Designing an antibody Fv against amicyanin

The starting design is an antibody Fv, with a heavy and a light variable domain, set against a mostly looped face of the copper protein amicyanin.

Target: MSISDFKFNPATLTVPVGTTVTWTNKDGEPHIIAAKDGSFHSPGMDTNATYSFTFTTAGSYDYICSIHPFMTGTVVVTK

Starting design: VH: QVQLQQSGADLVRPGASVKLSCTASGFTILKRDMHWVKQRPEQGLEWIGRILPGQGNIKYAPKFQDKATLTADTSSNTAYLQLSSLTSEDTAVYYCGRSHQIDSWGQGTTLTVSS VL: DIVMTQSQKLMSTSVGDRVSITCKASQIVYTSVAWYQQKPGQSPKPLIYLASNRHTGVPDRFTGSGSGTDFTLTINNVQSDDLADYFCLQSFGGTVTFGAGTKLELK

Folding the sequences together gives this model.
């Protein structure tokens, strides 16, 4: 996945259980990925930084950039 | 080489409005958070709000929601702070700042509201 | 509102000392904390961002630490040029609030 133009690309990602998702920040501004349910939270991500999280439980995971809360995304994890 | 150049000191009457400017060089404001901060000796630093010009996204501190208006002109690389219905409480130094956690500050603009 | 509390308004020190300035957030802000130095009549100078990263040109005797709610700016080998006001900032959740500041002066 990529973070660019203050958007998560793709905005919704569907993956099977056990998938590791990696975000790369391509914006000049830093971003912080934060799950709304608190299940994952990145450190500050400067330009070209990466953050990875492995989804072990099926479900829908809404997240934001905690610096720019208007930026929203979803990871759908299937069995 | 990153610089934020603010407009000069201003003296205004109560009830008026004022528009302060902050012109950037060494970067484009289009894809950067631009912040405004108020400083008074007794009140410390108070965040007014932030504009992200390329997205048209604006966030205000609740205290300034009805006082301040943030705008930007990307063609002149300039951010603006408009303050309305001025009172003596608005007498302060106003700073603009760039980016998350304000990594560059303008020189400040002194606003004096004289009743 | 996230309140940033700097419990000491004034700290007296000597050249060569190690000083720690603290800042406490009223809720979890993770690492979304920065530190600034300000001298009279000047704009704030950025020192630390994202809790522990030094800005370019900041001497390595300035270190930031902490996460969550408790943050510390440590100045090792204090020099006379370090005498100033020091502020913390939080930027979590798209809002910004500042600590009230800690003045560092010579004993």
């Amino acid at each position: 996945m990529s973070i660019s133009d203050f958007k998560f690309n793709p905005a919704t990602l569907t993956v099977p259980v056990g998938t590791t998702v990696t975000w790369t920040n391509k914006d000049g501004e830093p971003h912080i990925i934060a799950a709304k349910d608190g299940s994952f939270h990145s450190p500050g991500m400067d330009t070209n930084a990466t953050y990875s999280f492995t989804f072990t439980t099926a479900g829908s995971y809404d997240y934001i950039c905690s610096i720019h809360p208007f930026m929203t995304g979803t990871v759908v994890v299937t069995k | 080489q990153v610089q934020l150049q603010q407009s000069g000191a201003d003296l205004v009457r109560p009830g008026a409005s004022v528009k302060l400017s902050c012109t950037a060089s060494g970067f484009t404001i289009l894809k950067r958070d631009m912040h405004w901060v108020k400083q008074r000796p007794e009140q410390g630093l108070e965040w007014i709000g932030r504009i992200l010009p390329g997205q048209g996204n604006i966030k205000y501190a609740p205290k300034f929601q009805d006082k301040a208006t943030l705008t930007a002109d990307t063609s002149s690389n300039t951010a603006y702070l408009q303050l309305s219905s001025l009172t003596s409480e608005d007498t302060a130094v106003y700073y603009c700042g760039r980016s998350h956690q304000i990594d560059s500050w303008g020189q400040g603009t002194t606003l004096t509201v004289s009743s | 509102d996230i309140v940033m509390t700097q419990s000491q308004k004034l700290m007296s020190t000597s050249v060569g000392d190690r000083v720690s300035i603290t800042c406490k957030a009223s809720q979890i802000v993770y690492t979304s904390v920065a530190w600034y130095q300000q001298k009279p009549g000047q704009s704030p100078k950025p020192l630390i961002y994202l809790a522990s990263n030094r800005h370019t040109g900041v001497p390595d005797r300035f270190t930031g630490s902490g996460s969550g709610t408790d943050f510390t700016l440590t100045i090792n080998n204090v020099q006379s040029d370090d005498l100033a006001d020091y502020f913390c900032l939080q930027s979590f959740g798209g809002t910004v609030t500042f600590g009230a500041g800690t003045k560092l002066e010579l004993k």

All structures and binding outcomes here are computer predictions, never measured in an experiment. Numbering is sequential along each chain rather than by an antibody scheme. Binder residues are marked heavy or light; unmarked residues belong to the target.

Heavy CDR-H1 forms salt bridges from Lys31 to target Asp5 and from Arg32 to target Glu29. CDR-H2 covers target Phe6 and Phe70, while CDR-H3 hydrogen-bonds to Glu29. The light chain rests against target His41 and Gly44, and its CDR-L3 backbone bonds to that of Ser66.

1. Problem: Are heavy D33W, heavy L52G and light G93A favourable together? Solution: No, they are predicted to be highly unfavourable. Originally, heavy Asp33 hydrogen-bonds to Glu29 and His68, heavy Leu52 covers Phe6 and Phe70, and light Gly93 bonds to Ser66 through its backbone. The mutant cannot be placed reliably on the target, so its contacts are unknown and no single substitution can be blamed.

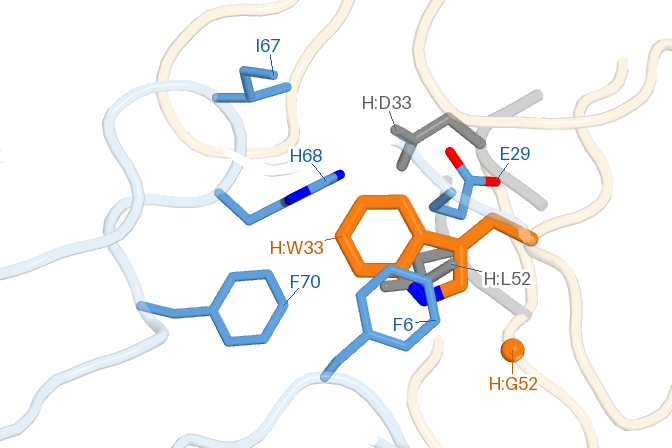
Heavy D33W and L52G near target Phe6, Glu29, His68 and Phe70, with old side chains gray, new ones orange and target residues blue. Throughout, dashed lines are the polar contacts of just the one model drawn; the description keeps to bonds found in a majority of the models.

2. Problem: Does heavy D33Y alone help or harm? Solution: It harms predicted binding. The CDR-H1 tyrosine leans on His68 but loses the aspartate's hydrogen bonds to His68 and Glu29. Those bonds seem to outweigh the cost of keeping a negative charge beside Glu29.

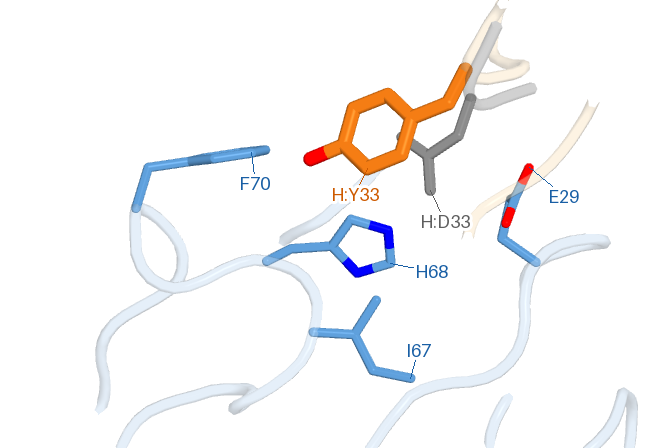
Heavy D33Y near target Glu29, Ile67, His68 and Phe70.

3. Problem: Do heavy R50K, heavy S99V and light T31S make a better or a worse binder? Solution: A worse one, as modelled. Heavy Lys50 finds the Ile67 backbone, and light Ser31 only grazes Gly44, like the threonine before it. Heavy Val99 touches Glu29 without the serine's hydrogen bond, and heavy Arg32 loses its salt bridge. Leaving Glu29 short of polar partners may be the cost.

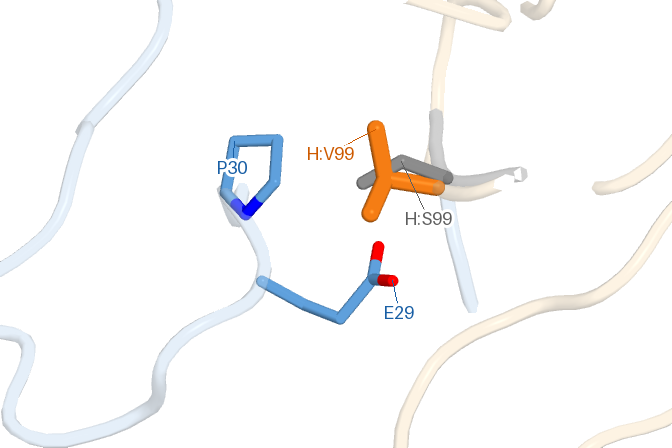
Heavy S99V near target Glu29 and Pro30.

4. Problem: Could you say whether heavy L52N is favourable? Solution: Yes, it is predicted to be, and the mutant becomes the best design so far. In CDR-H2, asparagine touches Phe6 and Phe70 just as leucine does. Elsewhere, heavy Gln55 shifts from Phe6 to Lys7, light Leu50 reaches Pro30, and heavy Arg32 gives up its bonds to Gly28 and Glu29. The contacts offer no clear explanation, though the Fv may settle differently.

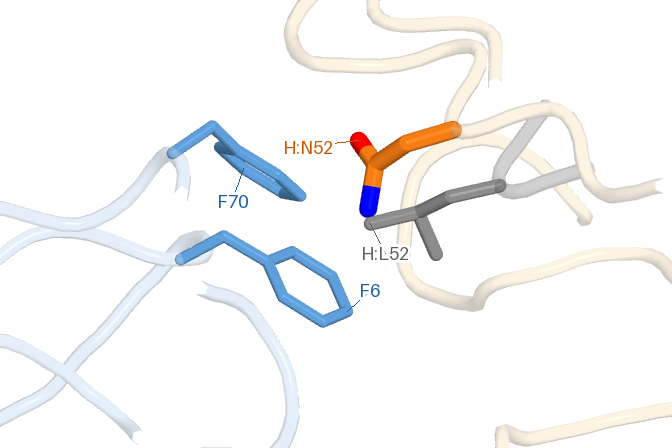
Heavy L52N near target Phe6 and Phe70.

5. Problem: Plainly, does heavy K31Q help or harm? Solution: It is expected to harm binding. The CDR-H1 lysine forms a salt bridge with Asp5, whereas neutral glutamine merely brushes Phe6 and Glu29. The lost charge pairing is the likely cause.

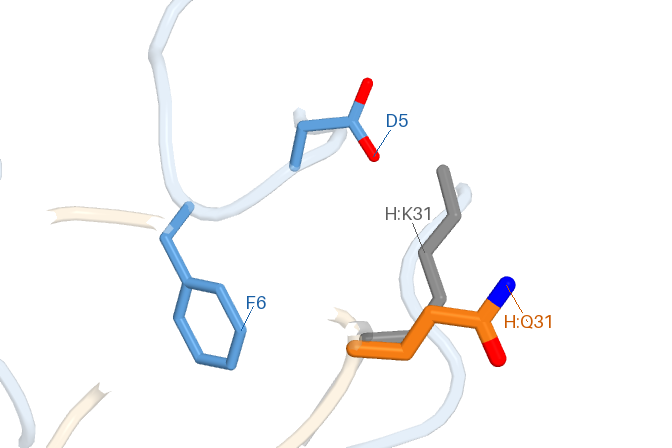
Heavy K31Q near target Asp5 and Phe6.

6. Problem: Is the binder better or worse with light L50N? Solution: Worse, by prediction. This CDR-L2 leucine lies against Pro30 and Gly44. Asparagine abandons both for a hydrogen bond to Asp46, and light Tyr49 stops resting against Asp46. The new polar bond apparently cannot replace the nonpolar fit.

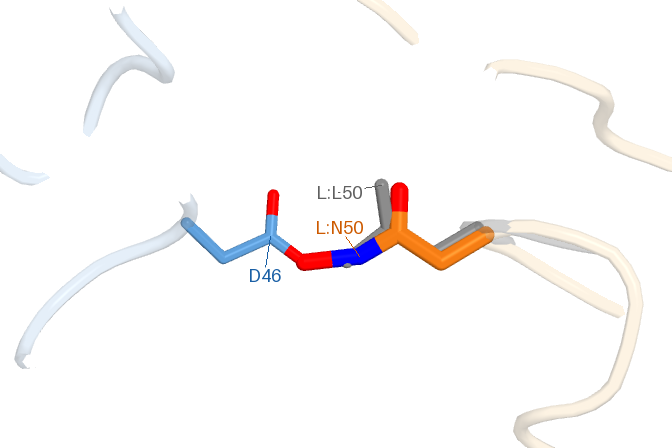
Light L50N near target Asp46, with the old binder laid onto the new pose.

7. Problem: Is light L50I a favourable change? Solution: No, it is computed to be unfavourable. Isoleucine touches Pro30 and Gly44 as leucine does, so the contacts do not explain the loss. It branches closer to the backbone, which suggests that shape matters here as well as hydrophobicity.

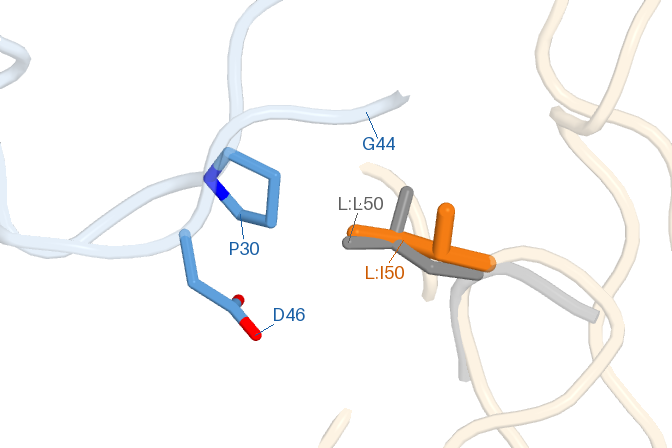
Light L50I near target Pro30, Gly44 and Asp46.

8. Problem: Does heavy S99H help or harm? Solution: It greatly harms predicted binding. The CDR-H3 serine sits against Glu29; histidine keeps that contact, adds a backbone hydrogen bond to it and reaches Pro30. These gains cannot account for the outcome, but the ring may be too bulky for the space.

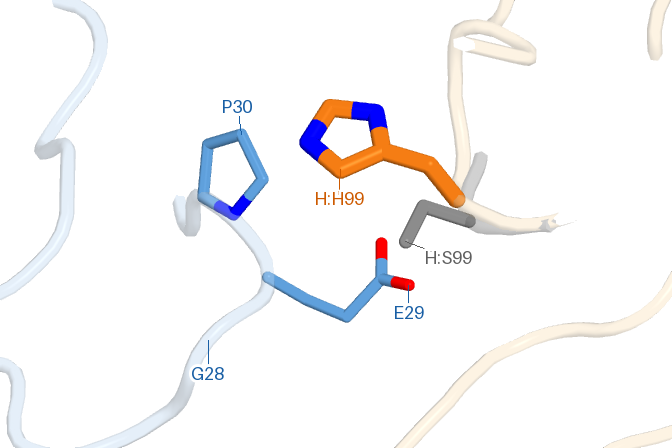
Heavy S99H near target Gly28, Glu29 and Pro30.

9. Problem: Does heavy R32K give a better or a worse binder? Solution: A worse one in the prediction. The arginine rests on Gly28, while lysine bonds to the Gly28 backbone and touches Glu29. Heavy Ser99 loses its contact with Glu29, so the lysine may disturb the fit there despite keeping the charge.

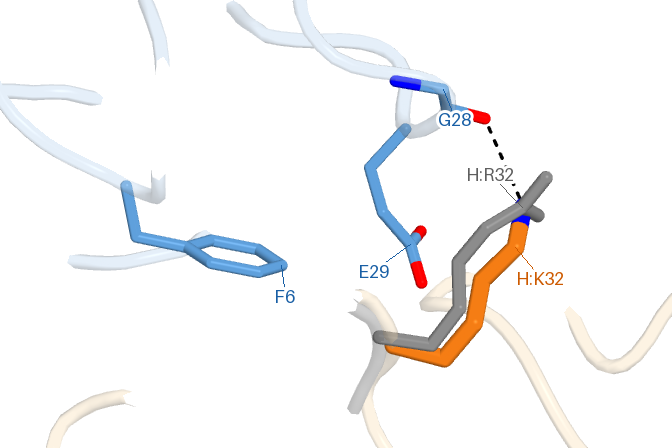
Heavy R32K near target Phe6, Gly28 and Glu29.

10. Problem: Would you call light Y30F favourable? Solution: It is predicted to be neutral, and the tyrosine stays. Either ring lies against His41 from CDR-L1, so the hydroxyl seems to contribute little.

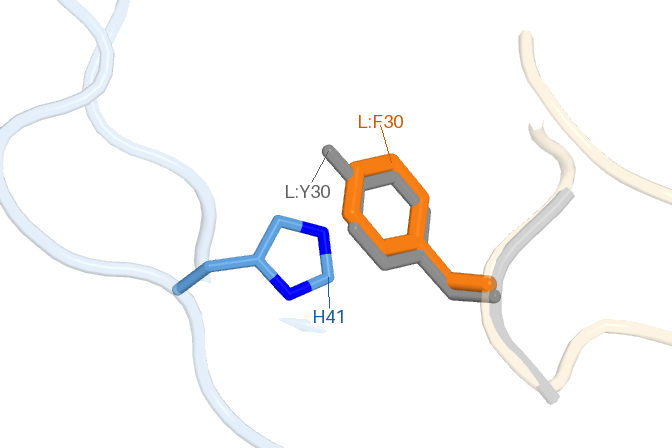
Light Y30F near target His41.

11. Problem: Do heavy K31R, light L50M and light G93N help or harm? Solution: Together they harm modelled binding. Heavy Arg31 keeps the Asp5 salt bridge, and light Asn93 keeps the backbone bond to Ser66. Light Met50 retains Gly44 but misses Pro30, a plausible cost, though this mutant cannot separate the substitutions.

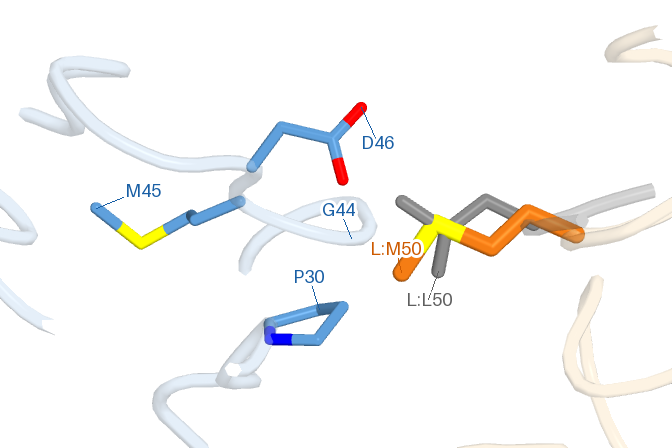
Light L50M near target Pro30, Gly44, Met45 and Asp46.

12. Problem: Do light Y30W and light F92Y make the binder better or worse? Solution: Better, as predicted, and both are carried forward. Light Trp30 keeps the contact with His41, and light Tyr92 in CDR-L3 keeps the one with Ser66. Each also adds a hydrogen bond to His41. Aromatic rings bearing a polar group appear to suit this histidine, although neither substitution is tested alone.

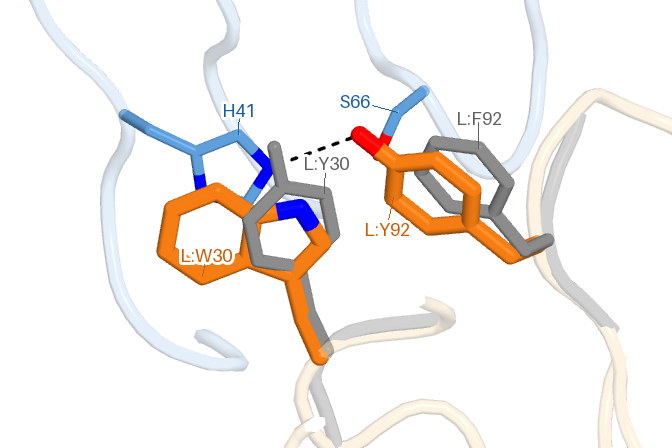
Light F92Y and Y30W near target His41 and Ser66.

13. Problem: Is light T31D a favourable substitution? Solution: Yes, it is computed to be favourable and joins the best design so far. Where threonine scarcely reaches Gly44, the CDR-L1 aspartate hydrogen-bonds to its backbone and touches Pro43. Glycine leaves its backbone exposed, and the carboxylate probably takes advantage of that.

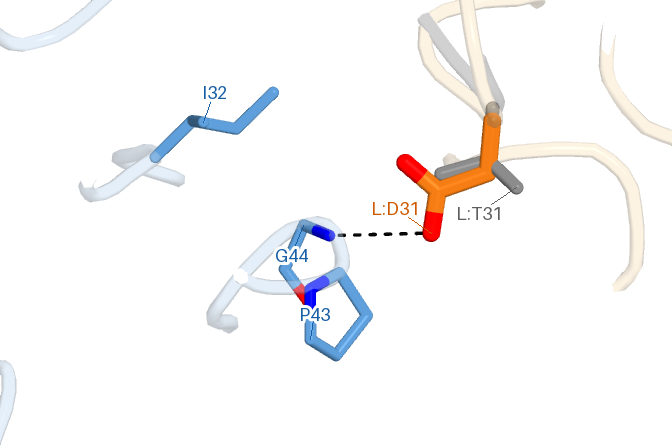
Light T31D near target Ile32, Pro43 and Gly44.

14. Problem: Do heavy Q55P and light Y92F help or harm? Solution: They harm predicted binding severely. Heavy Pro55 touches Phe6 and Phe70 but lacks glutamine's bond to the Asp5 backbone and its contact with Lys7. Light Phe92 loses Ile32 and the hydrogen bond to His41. Either loss could matter, and proline may also constrain CDR-H2.

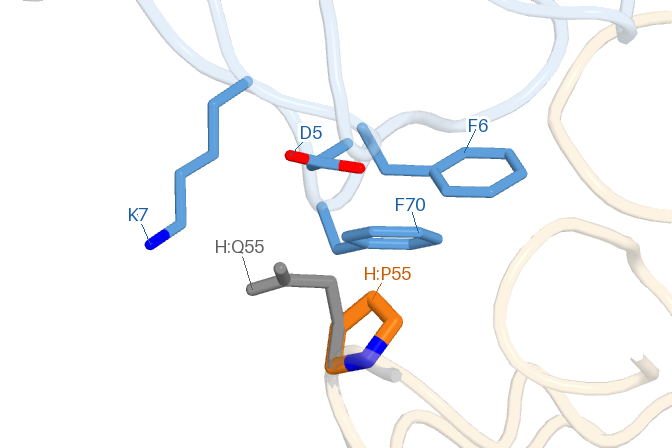
Heavy Q55P near target Asp5, Phe6, Lys7 and Phe70.

15. Problem: With heavy R32F, heavy R50M and light Y49N, is the binder better or worse? Solution: It is expected to be worse. Heavy Phe32 keeps Gly28 and adds Glu29, but heavy Met50 lacks the arginine's contact with Phe70, which heavy Asn52 also leaves. In the framework, light Asn49 still bonds to Asp46 without resting against it. Uncovering Phe70 may contribute to the decline.

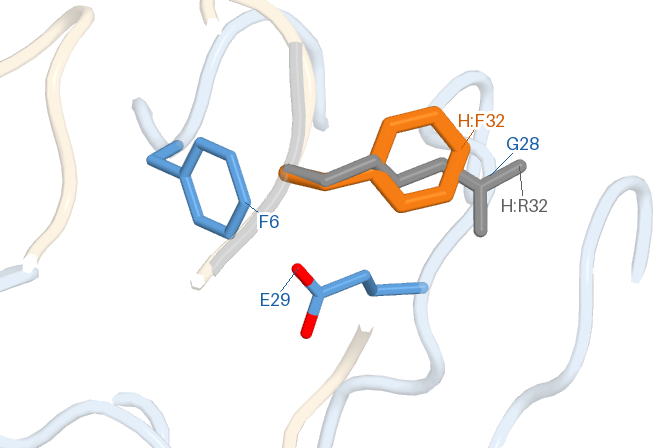
Heavy R32F near target Phe6, Gly28 and Glu29.

16. Problem: Are heavy N52L, heavy S99G and light W30Y favourable? Solution: No, the prediction is strongly unfavourable. Heavy Leu52 still touches Phe6 and Phe70, but heavy Gly99 loses the serine's hydrogen bond to Glu29, and light Tyr30 loses the tryptophan's bond to His41. Heavy Arg32 regains its Glu29 salt bridge, which evidently does not compensate.

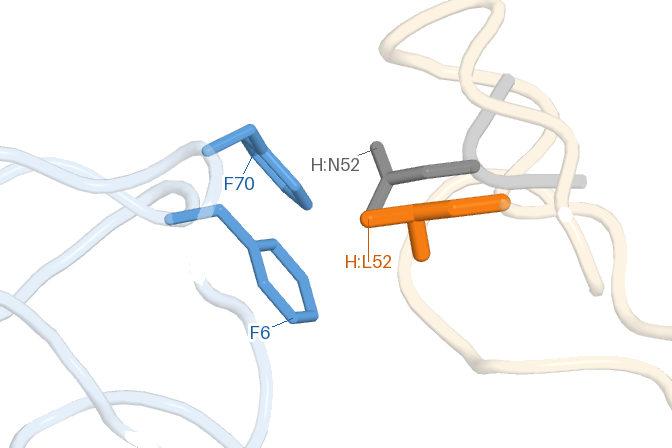
Heavy N52L near target Phe6 and Phe70.

17. Problem: Do heavy K31Y, light Y49R and light L50Y help or harm? Solution: They do great harm to modelled binding. Light Arg49 forms a salt bridge with Asp46, and light Tyr50 hydrogen-bonds to it while losing Pro30. Heavy Tyr31 forfeits the Asp5 salt bridge. As in earlier mutants, bonds to Asp46 seem a poor exchange for what is lost.

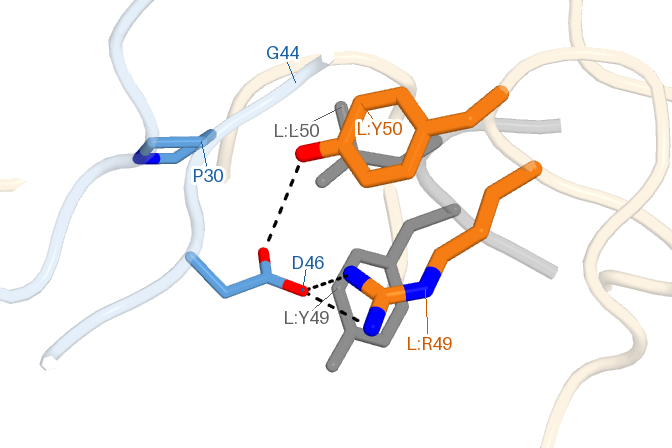
Light L50Y and Y49R near target Pro30, Gly44 and Asp46.

18. Problem: Do heavy G54I, heavy H100S and light S32A give a better or a worse binder? Solution: A better one, by prediction, and all are kept. Heavy Ile54 rests against Asp5, where glycine makes no lasting contact. Heavy Ser100 leaves Ile67 but preserves the backbone bond to Glu29, and light Ala32 only skims Ile32. Added contact in CDR-H2 or reduced bulk in CDR-H3 could explain the gain, but neither is isolated.

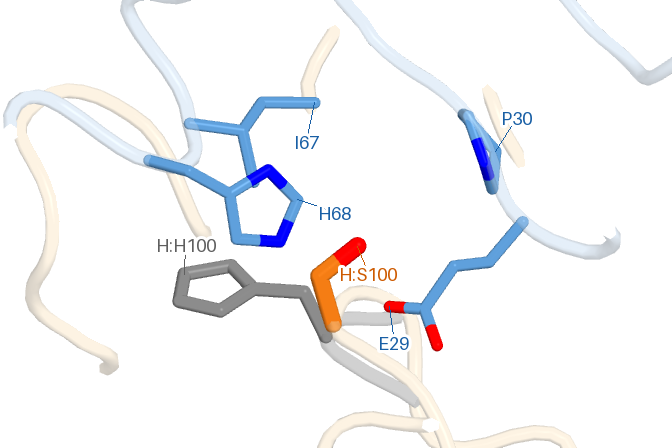
Heavy H100S near target Glu29, Pro30, Ile67 and His68.

This last mutant is the best design overall, predicted to bind far better than the start and with a confidently modelled interface. It carries heavy L52N, G54I and H100S, and light Y30W, T31D, S32A and F92Y.

Final design: VH: QVQLQQSGADLVRPGASVKLSCTASGFTILKRDMHWVKQRPEQGLEWIGRINPIQGNIKYAPKFQDKATLTADTSSNTAYLQLSSLTSEDTAVYYCGRSSQIDSWGQGTTLTVSS VL: DIVMTQSQKLMSTSVGDRVSITCKASQIVWDAVAWYQQKPGQSPKPLIYLASNRHTGVPDRFTGSGSGTDFTLTINNVQSDDLADYFCLQSYGGTVTFGAGTKLELK

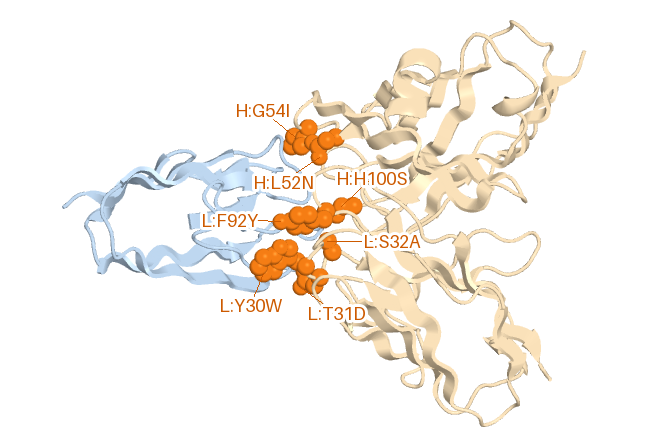
The final complex, with the target pale blue, the binder pale orange and side chains that differ from the start as orange spheres.

What does amicyanin want from a binder? On the heavy chain, the predictions favor a positive charge at 31 for target Asp5, aspartate at 33 for His68 and Glu29, and a small hydrogen-bonding serine at 99 beside Glu29. They prefer arginine to lysine at heavy 32 and asparagine to leucine at heavy 52. Heavy Arg50, Asn52, Gln55 and Asn57 surround target Phe70, with the glutamine also bonding to the Asp5 backbone.

On the light chain, they favor aromatic side chains at 30 and 92 that can hydrogen-bond to target His41, aspartate at 31 for the Gly44 backbone, and leucine at 50 against Pro30 and Gly44. Light Gly93 and Gly94 hold Ser66 through their backbones.

The predictions argue against bulky rings at heavy 33 and 99, removing the charge at heavy 31, and trading light Leu50 for bonds to target Asp46. Extra contacts alone do not ensure better predicted binding, and even a conservative substitution can lower it.